# A minibinder against a DUF7673 domain-containing protein

The surface this binder covers is a patch of strands and connecting loops near the amino terminus of its target, a DUF7673 domain-containing protein from Alcanivoracaceae. The 63-residue binder meets it with its second and third helices and the loop between them.

Target: MNIYHSTCPSCGNEADHLMDGNAIAVRCVHCGYWAGELSEVQERRLKRHQDRRMGSGNGETHSILSPEEYWALTYLIRLAKSDTGQSARVANFLLSWWNSASCGAFALTDLWGLDDEITQAMQVVIRFLCQRQVYPDTLGFKDDFQAIIQQWRPHLLEEEA

Starting binder: GREELVRRIREQFGVEEMPEDERAVSEKLLKMFEPVPPTALARNQVAFFREGLRFFREERARQ

Structure prediction before any mutation:
Amino acid sequence: MNIYHSTCPSCGNEADHLMDGNAIAVRCVHCGYWAGELSEVQERRLKRHQDRRMGSGNGETHSILSPEEYWALTYLIRLAKSDTGQSARVANFLLSWWNSASCGAFALTDLWGLDDEITQAMQVVIRFLCQRQVYPDTLGFKDDFQAIIQQWRPHLLEEEA
Amino acid sequence: GREELVRRIREQFGVEEMPEDERAVSEKLLKMFEPVPPTALARNQVAFFREGLRFFREERARQ
């Protein structure tokens, strides 16, 4: 039974991989990506391996967001759910990350209409994105981003079954 | 999309020219792309494939 650390195909962080005979599997503690069927013995071995890597970690420490990154992103998400002109620009920023093809891009000059605290939070998120290649649904924010889409791009939800 | 990414990987790594054991592993690695979210970056999937194939080759060489 061979367990190795390699790129998660979903989030790009280091994930636990198993390759043993015909069995190939990935279990990512960072984003929760799960693929490949394993026997009960193999599942227990991989779980013990993950627990050892994580130590006796808290479930919330499985997030790849630092406390500062988590606070900045959740702050921006809360603002994007408001109905102000700054909220619209924050929504443009977040939704350009979600899907710029359908939700639109973020114009850099939109920064000129934002308070300093907001642009500072955006810089934290940009720095995170430079280091981690993940999307908001993979980070566990799918429902939050659906709510933002409902408010600022409602036609996209009406067209989806 | 995903089908184009899979095609590019097959060409880049020469999957159809591989020995049968490597081709079988490669096909299994490519099958793992199915549950990958569509928003995932293509370079993650390329790295996943490359590293998995490398691991297989190294383990075979040790045995």
């Amino acid at each position: 039974m061979n367990i190795y650390h390699s790129t998660c195909p979903s989030c790009g962080n280091e994930a636990d991989h198993l390759m043993d005979g015909n069995a190939i599997a990935v279990r990512c503690v960072h984003c929760g990506y799960w693929a490949g069927e394993l026997s009960e013995v193999q599942e227990r071995r991989l779980k013990r391996h993950q627990d050892r890597r994580m130590g006796s970690g808290n479930g919330e420490t499985h997030s790849i967001l630092s406390p500062e990154e988590y606070w900045a992103l959740t702050y921006l998400i809360r603002l994007a759910k408001s109905d102000t002109g700054q909220s619209a620009r924050v929504a443009n920023f977040l939704l350009s990350w979600w899907n710029s093809a359908s939700c639109g891009a973020f114009a850099l000059t939109d920064l000129w209409g934002l308070d300093d605290e907001i642009t500072q939070a955006m810089q934290v998120v940009i720095r995170f994105l430079c280091q981690r290649q993940v999307y908001p649904d993979t980070l566990g924010f799918k429902d939050d981003f659906q709510a933002i889409i409902q408010q600022w791009r409602p036609h996209l939800l009406e067209e989806e079954a | 999309g995903r089908e184009e990414l899979v095609r590019r990987i097959r060409e880049q790594f020469g999957v159809e020219e591989m020995p049968e054991d490597e081709r079988a592993v490669s096909e299994k690695l490519l099958k793992m792309f199915e549950p990958v979210p569509p928003t995932a970056l293509a370079r993650n999937q390329v790295a996943f494939f490359r590293e998995g194939l490398r691991f297989f080759r190294e383990e075979r060489a040790r045995q």

All structures and outcomes described here are computational predictions, assessed at the interface, rather than measurements. Each candidate is made from, and compared with, the best design so far, called the incumbent; its substitutions carry forward only if it ranks higher.

## The target's loops and the strands beside them

The first candidate has glutamate in place of Asn44, alanine in place of Gly52 and alanine in place of Phe55. Asn44 rests on target Pro9 and Gly12 and hydrogen-bonds to the Ser10 backbone; Gly52 grazes target Tyr4 and Met19, which Phe55 covers along with Asn2. The candidate ranks far lower. No reliable binding arrangement emerges, and the substitutions cannot be judged separately.

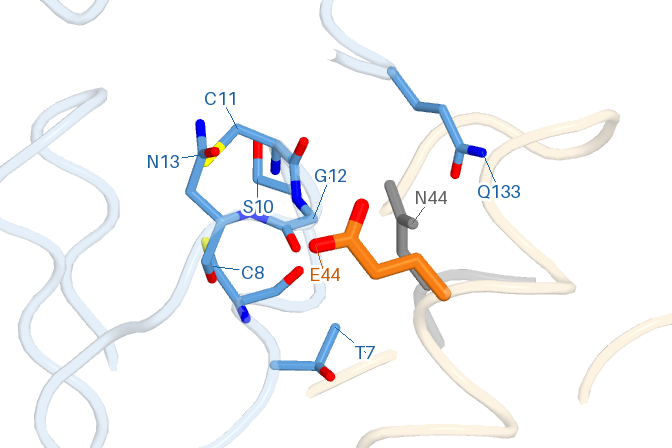
Glutamate (orange) in place of Asn44 (gray), overlaid on the incumbent's pose near target Ser10 and Gly12 (blue). These views use one predicted model apiece and draw its polar contacts as dashes; the discussion ignores those that don't recur across predictions.

Isoleucine in place of Lys28 changes a residue that hydrogen-bonds to target Asn22 and lies against Ile24. This design ranks far lower and cannot be placed with confidence. The site probably needs hydrogen bonding, which isoleucine's side chain cannot supply.

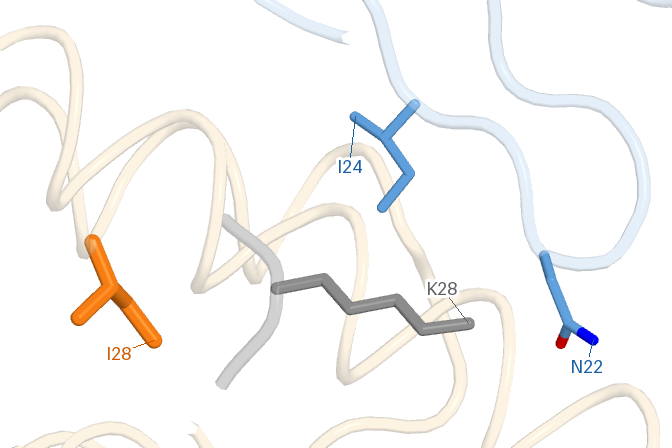
Isoleucine in place of Lys28, overlaid beside target Asn22 and Ile24.

Valine in place of Phe48 exchanges the ring that contacts target Pro9, His17 and Val26. The result ranks far lower, with no dependable pose. Valine is likely too short to span these residues.

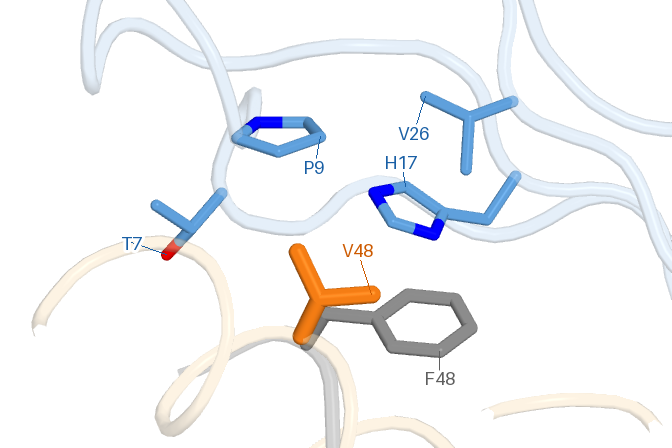
Valine in place of Phe48, with target Pro9, His17 and Val26.

Glutamate in place of Asn44 now appears alone, at the contact with target Pro9, Ser10 and Gly12. It ranks far lower, leaving the binding geometry uncertain. A negative side chain that cannot donate hydrogen bonds may suit the loop's backbone carbonyls poorly.

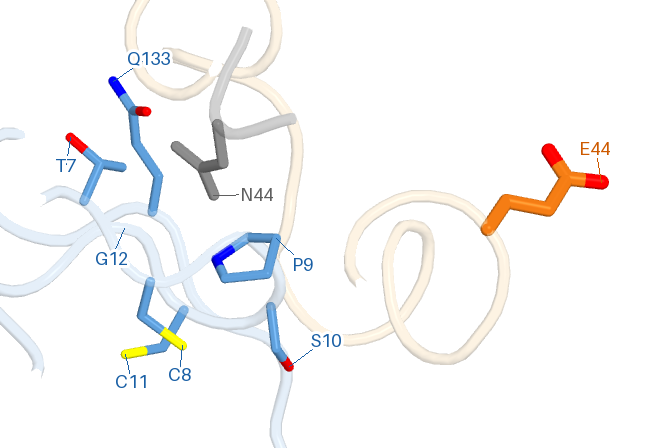
Glutamate in place of Asn44, superimposed near target Pro9, Ser10 and Gly12.

Tyrosine in place of Asn44 alters the same loop contact. This candidate ranks higher and becomes the incumbent. Tyr44 gives up the hydrogen bond to target Ser10 but lies across Pro9, Cys11 and Gly12, suggesting that a broad ring more than compensates.

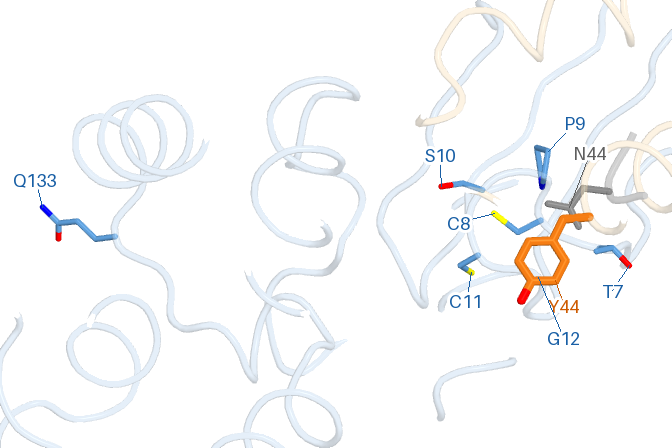
Tyrosine in place of Asn44, with target Pro9, Cys11 and Gly12.

Next come glutamate in place of Tyr44, leucine in place of Phe55 and valine in place of Arg62. Tyr44 covers the target's Pro9 loop and Phe55 its Tyr4 and Met19, while Arg62 has no lasting contact. The combination ranks far lower and yields no trustworthy pose. Given its earlier effect alone, glutamate could account for this.

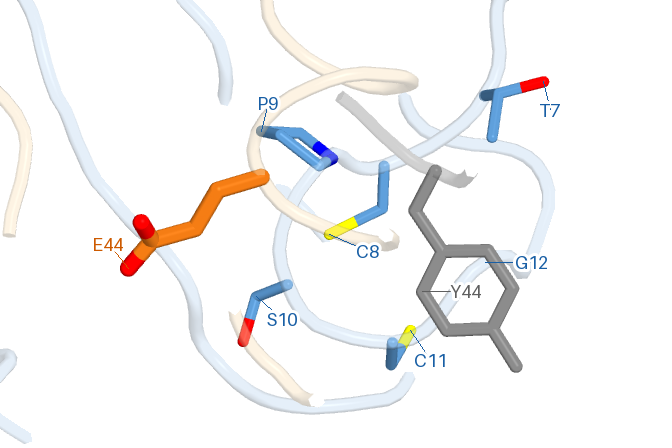
Glutamate in place of Tyr44, overlaid near target Pro9, Cys11 and Gly12.

## Across the face of the strands

Glutamine in place of Lys28 is combined with serine in place of Pro35 and asparagine in place of Gly52. On the target, the lysine engages Asn22 and Ile24, the proline meets Tyr33, and the glycine skims Tyr4 and Met19. The candidate ranks higher, and all three are kept.

In a shifted pose, Gln28 hydrogen-bonds to the target backbone at Asn22 and Ile24, Ser35 to target Tyr33, and Asn52 to target Tyr4 and His17. Binder Val25 and Phe56 also reach target Asn22, although Met32 leaves target Val26. The added hydrogen bonds plausibly help, but no single substitution can claim the gain.

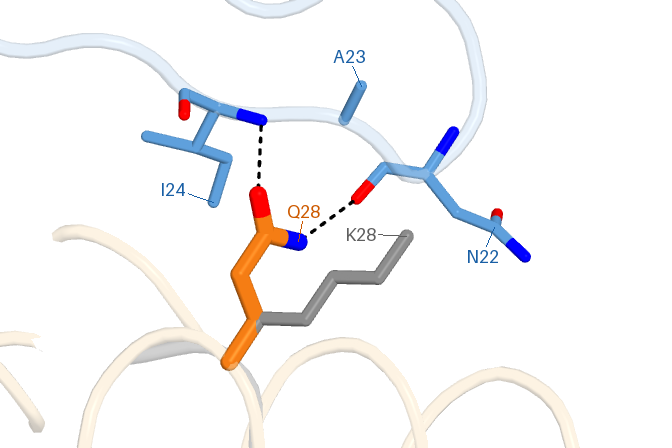
Glutamine in place of Lys28 near target Asn22, Ala23 and Ile24, with the earlier binder overlaid on the new pose.

Another candidate carries alanine in place of Arg43, isoleucine in place of Glu51 and alanine in place of Arg54. Only Glu51 has steady contacts, hydrogen-bonding to target Ser6 and Thr7. This design ranks far lower. Ile51 merely touches Ser6, so the lost bonds are the likeliest cause, although removing the arginines may contribute.

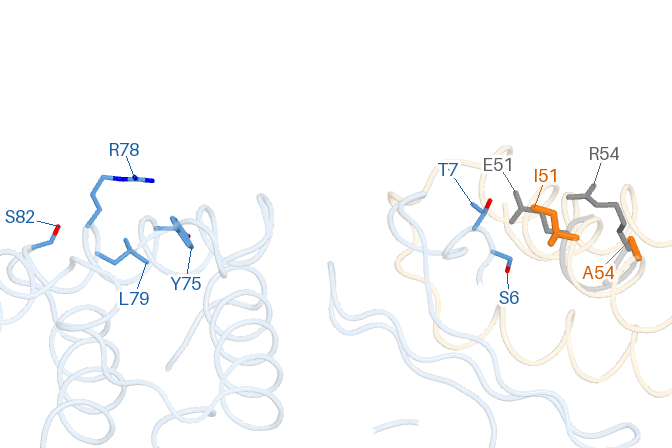
Isoleucine in place of Glu51 and alanine in place of Arg54, with target Ser6, Thr7, Tyr75 and Arg78.

Serine in place of Gln45 comes with valine in place of Glu58 and glutamine in place of Glu59. Gln45 touches target Pro9, Glu58 has no regular partner, and Glu59 hydrogen-bonds to target Asn2. Together they rank lower. Gln59 keeps its bond, but Ser45 loses Pro9, perhaps through shorter reach; mixed gains and losses elsewhere leave the cause unclear.

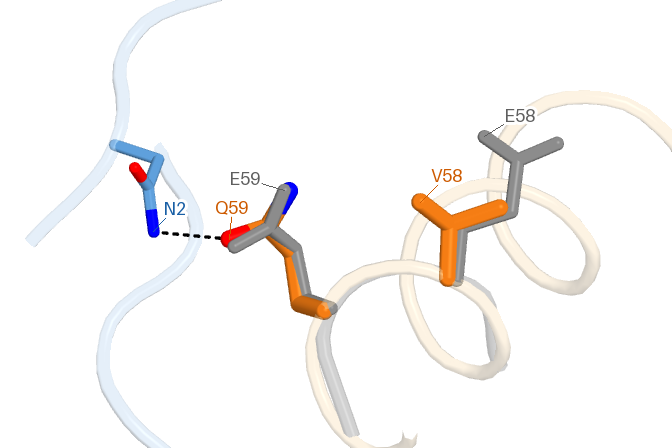
Glutamine in place of Glu59 and valine in place of Glu58 near target Asn2, with the earlier binder overlaid.

The next substitutions are alanine in place of Ser26, tyrosine in place of Met32 and arginine in place of Pro37. Ser26 makes no steady contact, Met32 meets target Ile24 and Ala35 and bonds through its backbone to Tyr33, and Pro37 touches target Ser10. Ranking higher, this candidate takes over as incumbent.

Tyr32 retains methionine's contacts, adds target Val26 and Gly36, and hydrogen-bonds to the Ile24 backbone, while the backbone of Arg37 bonds to target Ser10. A ring tipped with a hydroxyl seems well suited to nonpolar side chains beside accessible backbone, though its contribution is not isolated.

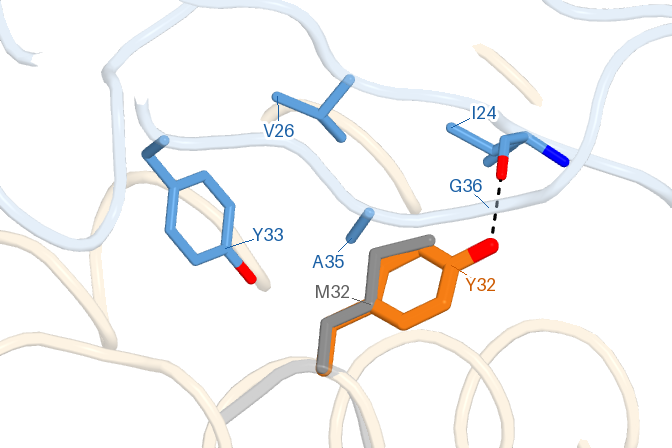
Tyrosine in place of Met32 near target Ile24, Val26 and Ala35, with the earlier binder overlaid.

Valine in place of Tyr32, phenylalanine in place of Arg37 and threonine in place of Asn52 alter the partners of target Ile24, Ser10, and Tyr4 with His17, respectively. The result ranks far lower, without a credible pose. The shorter side chains at 32 and 52 may no longer reach those residues.

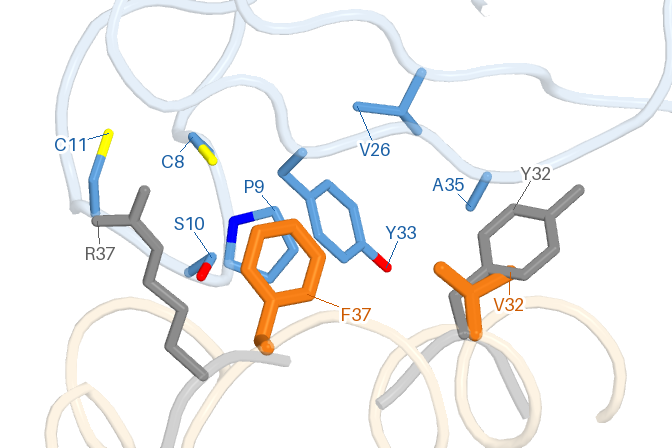
Valine in place of Tyr32 and phenylalanine in place of Arg37, overlaid near target Ser10, Val26 and Tyr33.

Tryptophan in place of Val36 accompanies tyrosine in place of Ala40 and asparagine in place of Glu51. On the target, Val36 touches Pro9, Ser10 and Tyr33, the alanine touches Ser10, and the glutamate bonds to Ser6 and Thr7. This candidate ranks far lower, its placement unresolved. Crowding at the binder's loop and loss of glutamate's bonds are both plausible causes.

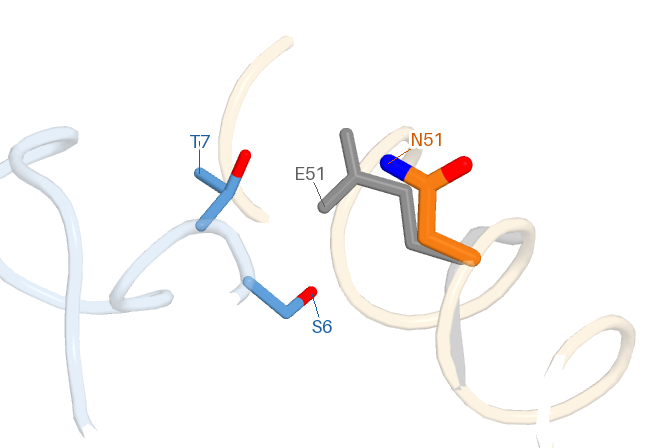
Asparagine in place of Glu51, superimposed beside target Ser6 and Thr7.

## Around target Tyr4, His17 and Met19

Aspartate in place of Phe55 changes the residue covering target Tyr4 and Met19. It ranks far lower. Asp55 still touches Tyr4 but loses Met19, and binder Gln28 and Asn52 lose some packing too. A small charged group is probably a poor cover for this largely nonpolar patch.

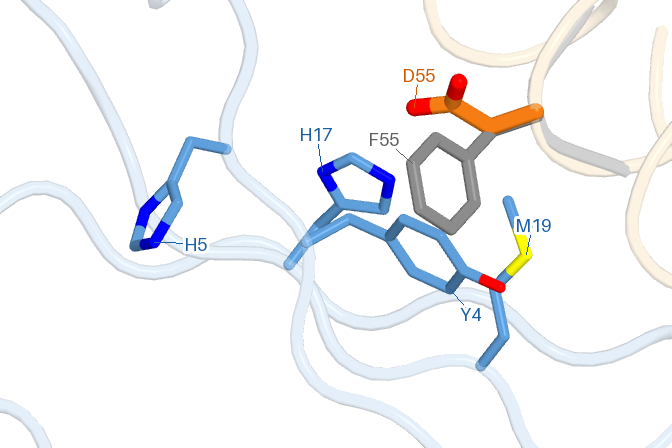
Aspartate in place of Phe55 near target Tyr4 and Met19, with the earlier binder overlaid.

Phenylalanine in place of Tyr32, glutamine in place of Phe48 and methionine in place of Phe55 change the rings over target Ile24, Pro9 and Met19, respectively. The combination ranks far lower, and no firm pose results. Reduced aromatic packing and the missing tyrosine hydroxyl may both matter.

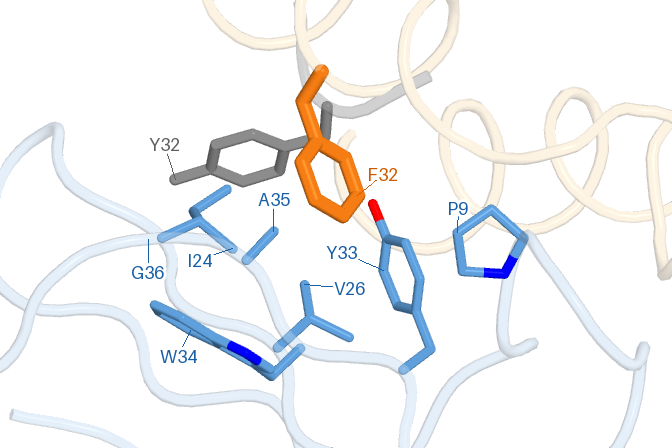
Phenylalanine in place of Tyr32, overlaid near target Ile24, Val26 and Ala35.

Asparagine in place of Phe48 is joined by alanine in place of Glu51 and arginine in place of Glu59. The original residues contact target Pro9, His17 and Val26; Ser6 and Thr7; and Asn2 and Met19, respectively. This design ranks far lower and cannot be reliably positioned. Earlier results cast suspicion on the changes at 48 and 51.

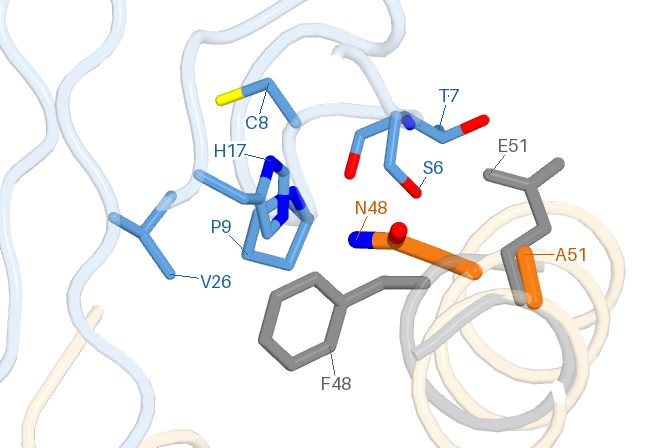
Asparagine in place of Phe48 and alanine in place of Glu51, overlaid near target Ser6, Thr7, Pro9 and His17.

Tryptophan in place of Asn52 exchanges the hydrogen-bond partner of target Tyr4 and His17. The candidate ranks far lower, with its binding mode in doubt. A space that accepts glycine or asparagine may be too tight for an indole ring.

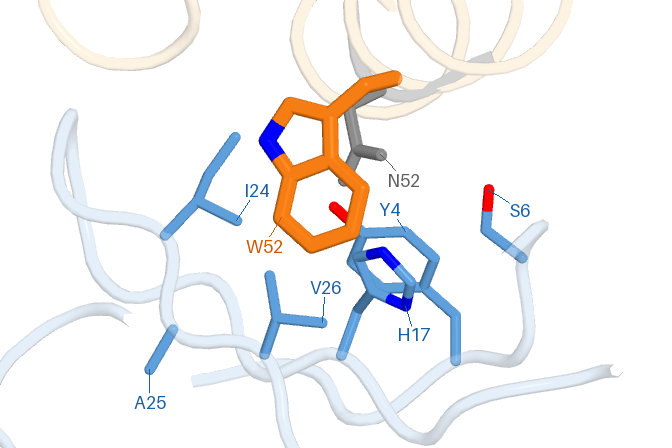
Tryptophan in place of Asn52, superimposed near target Tyr4, His17 and Ile24.

Valine in place of Tyr32, glycine in place of Phe48 and leucine in place of Asn52 affect both rings touching target Val26 and the bonds to Tyr4 and His17. The result ranks far lower. No convincing complex forms, probably because much of the central packing is removed.

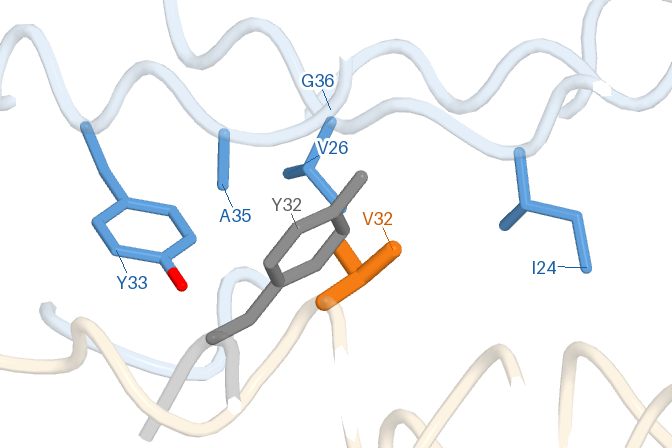
Valine in place of Tyr32, with target Ile24, Val26 and Ala35.

Isoleucine in place of Val36, arginine in place of Glu51 and tryptophan in place of Phe55 change the contacts with target Pro9, Ser10 and Tyr33; Ser6 and Thr7; and Tyr4 and Met19, respectively. This candidate ranks far lower and lacks a dependable pose. Arginine cannot accept hydrogen bonds as glutamate does, a possible cause alongside the added bulk.

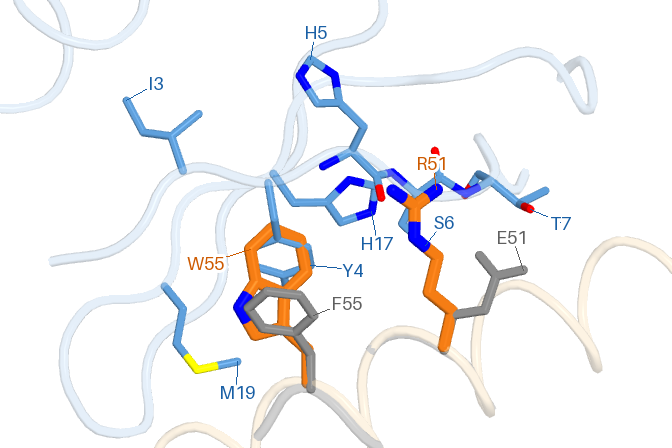
Tryptophan in place of Phe55 and arginine in place of Glu51, overlaid near target Tyr4, Ser6, Thr7 and Met19.

## The interface as a whole

The best design carries Ala26, Gln28, Tyr32, Ser35, Arg37, Tyr44 and Asn52. It ranks far higher than the starting binder, and its interface is confidently predicted.

Final binder: GREELVRRIREQFGVEEMPEDERAVAEQLLKYFESVRPTALARYQVAFFRENLRFFREERARQ

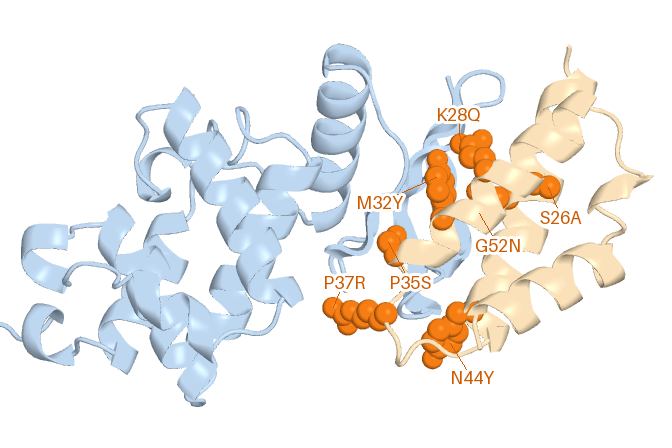
The final complex, with the target pale blue, the binder pale orange and side chains that differ from the start as orange spheres.

The predictions favor aromatic side chains at four binder positions: Tyr32 over target Ile24, Val26 and Ala35; Tyr44 on the target's Pro9 loop; Phe48 across target Pro9, His17 and Val26; and Phe55 over target Tyr4 and Met19. Among these rings they favor polar partners: Gln28 for the target backbone at Asn22 and Ile24, Glu51 for target Ser6 and Thr7, and a compact Asn52 for target Tyr4 and His17. Support for the particular choices at 28, 32, 51 and 52 comes from combined substitutions and is less direct.

Single substitutions argue against isoleucine at 28, acidic residues at 44 or 55, a short side chain such as valine at 48, and tryptophan at 52. Every candidate that gives up Glu51 also ranks far lower, so the predictions favor keeping it.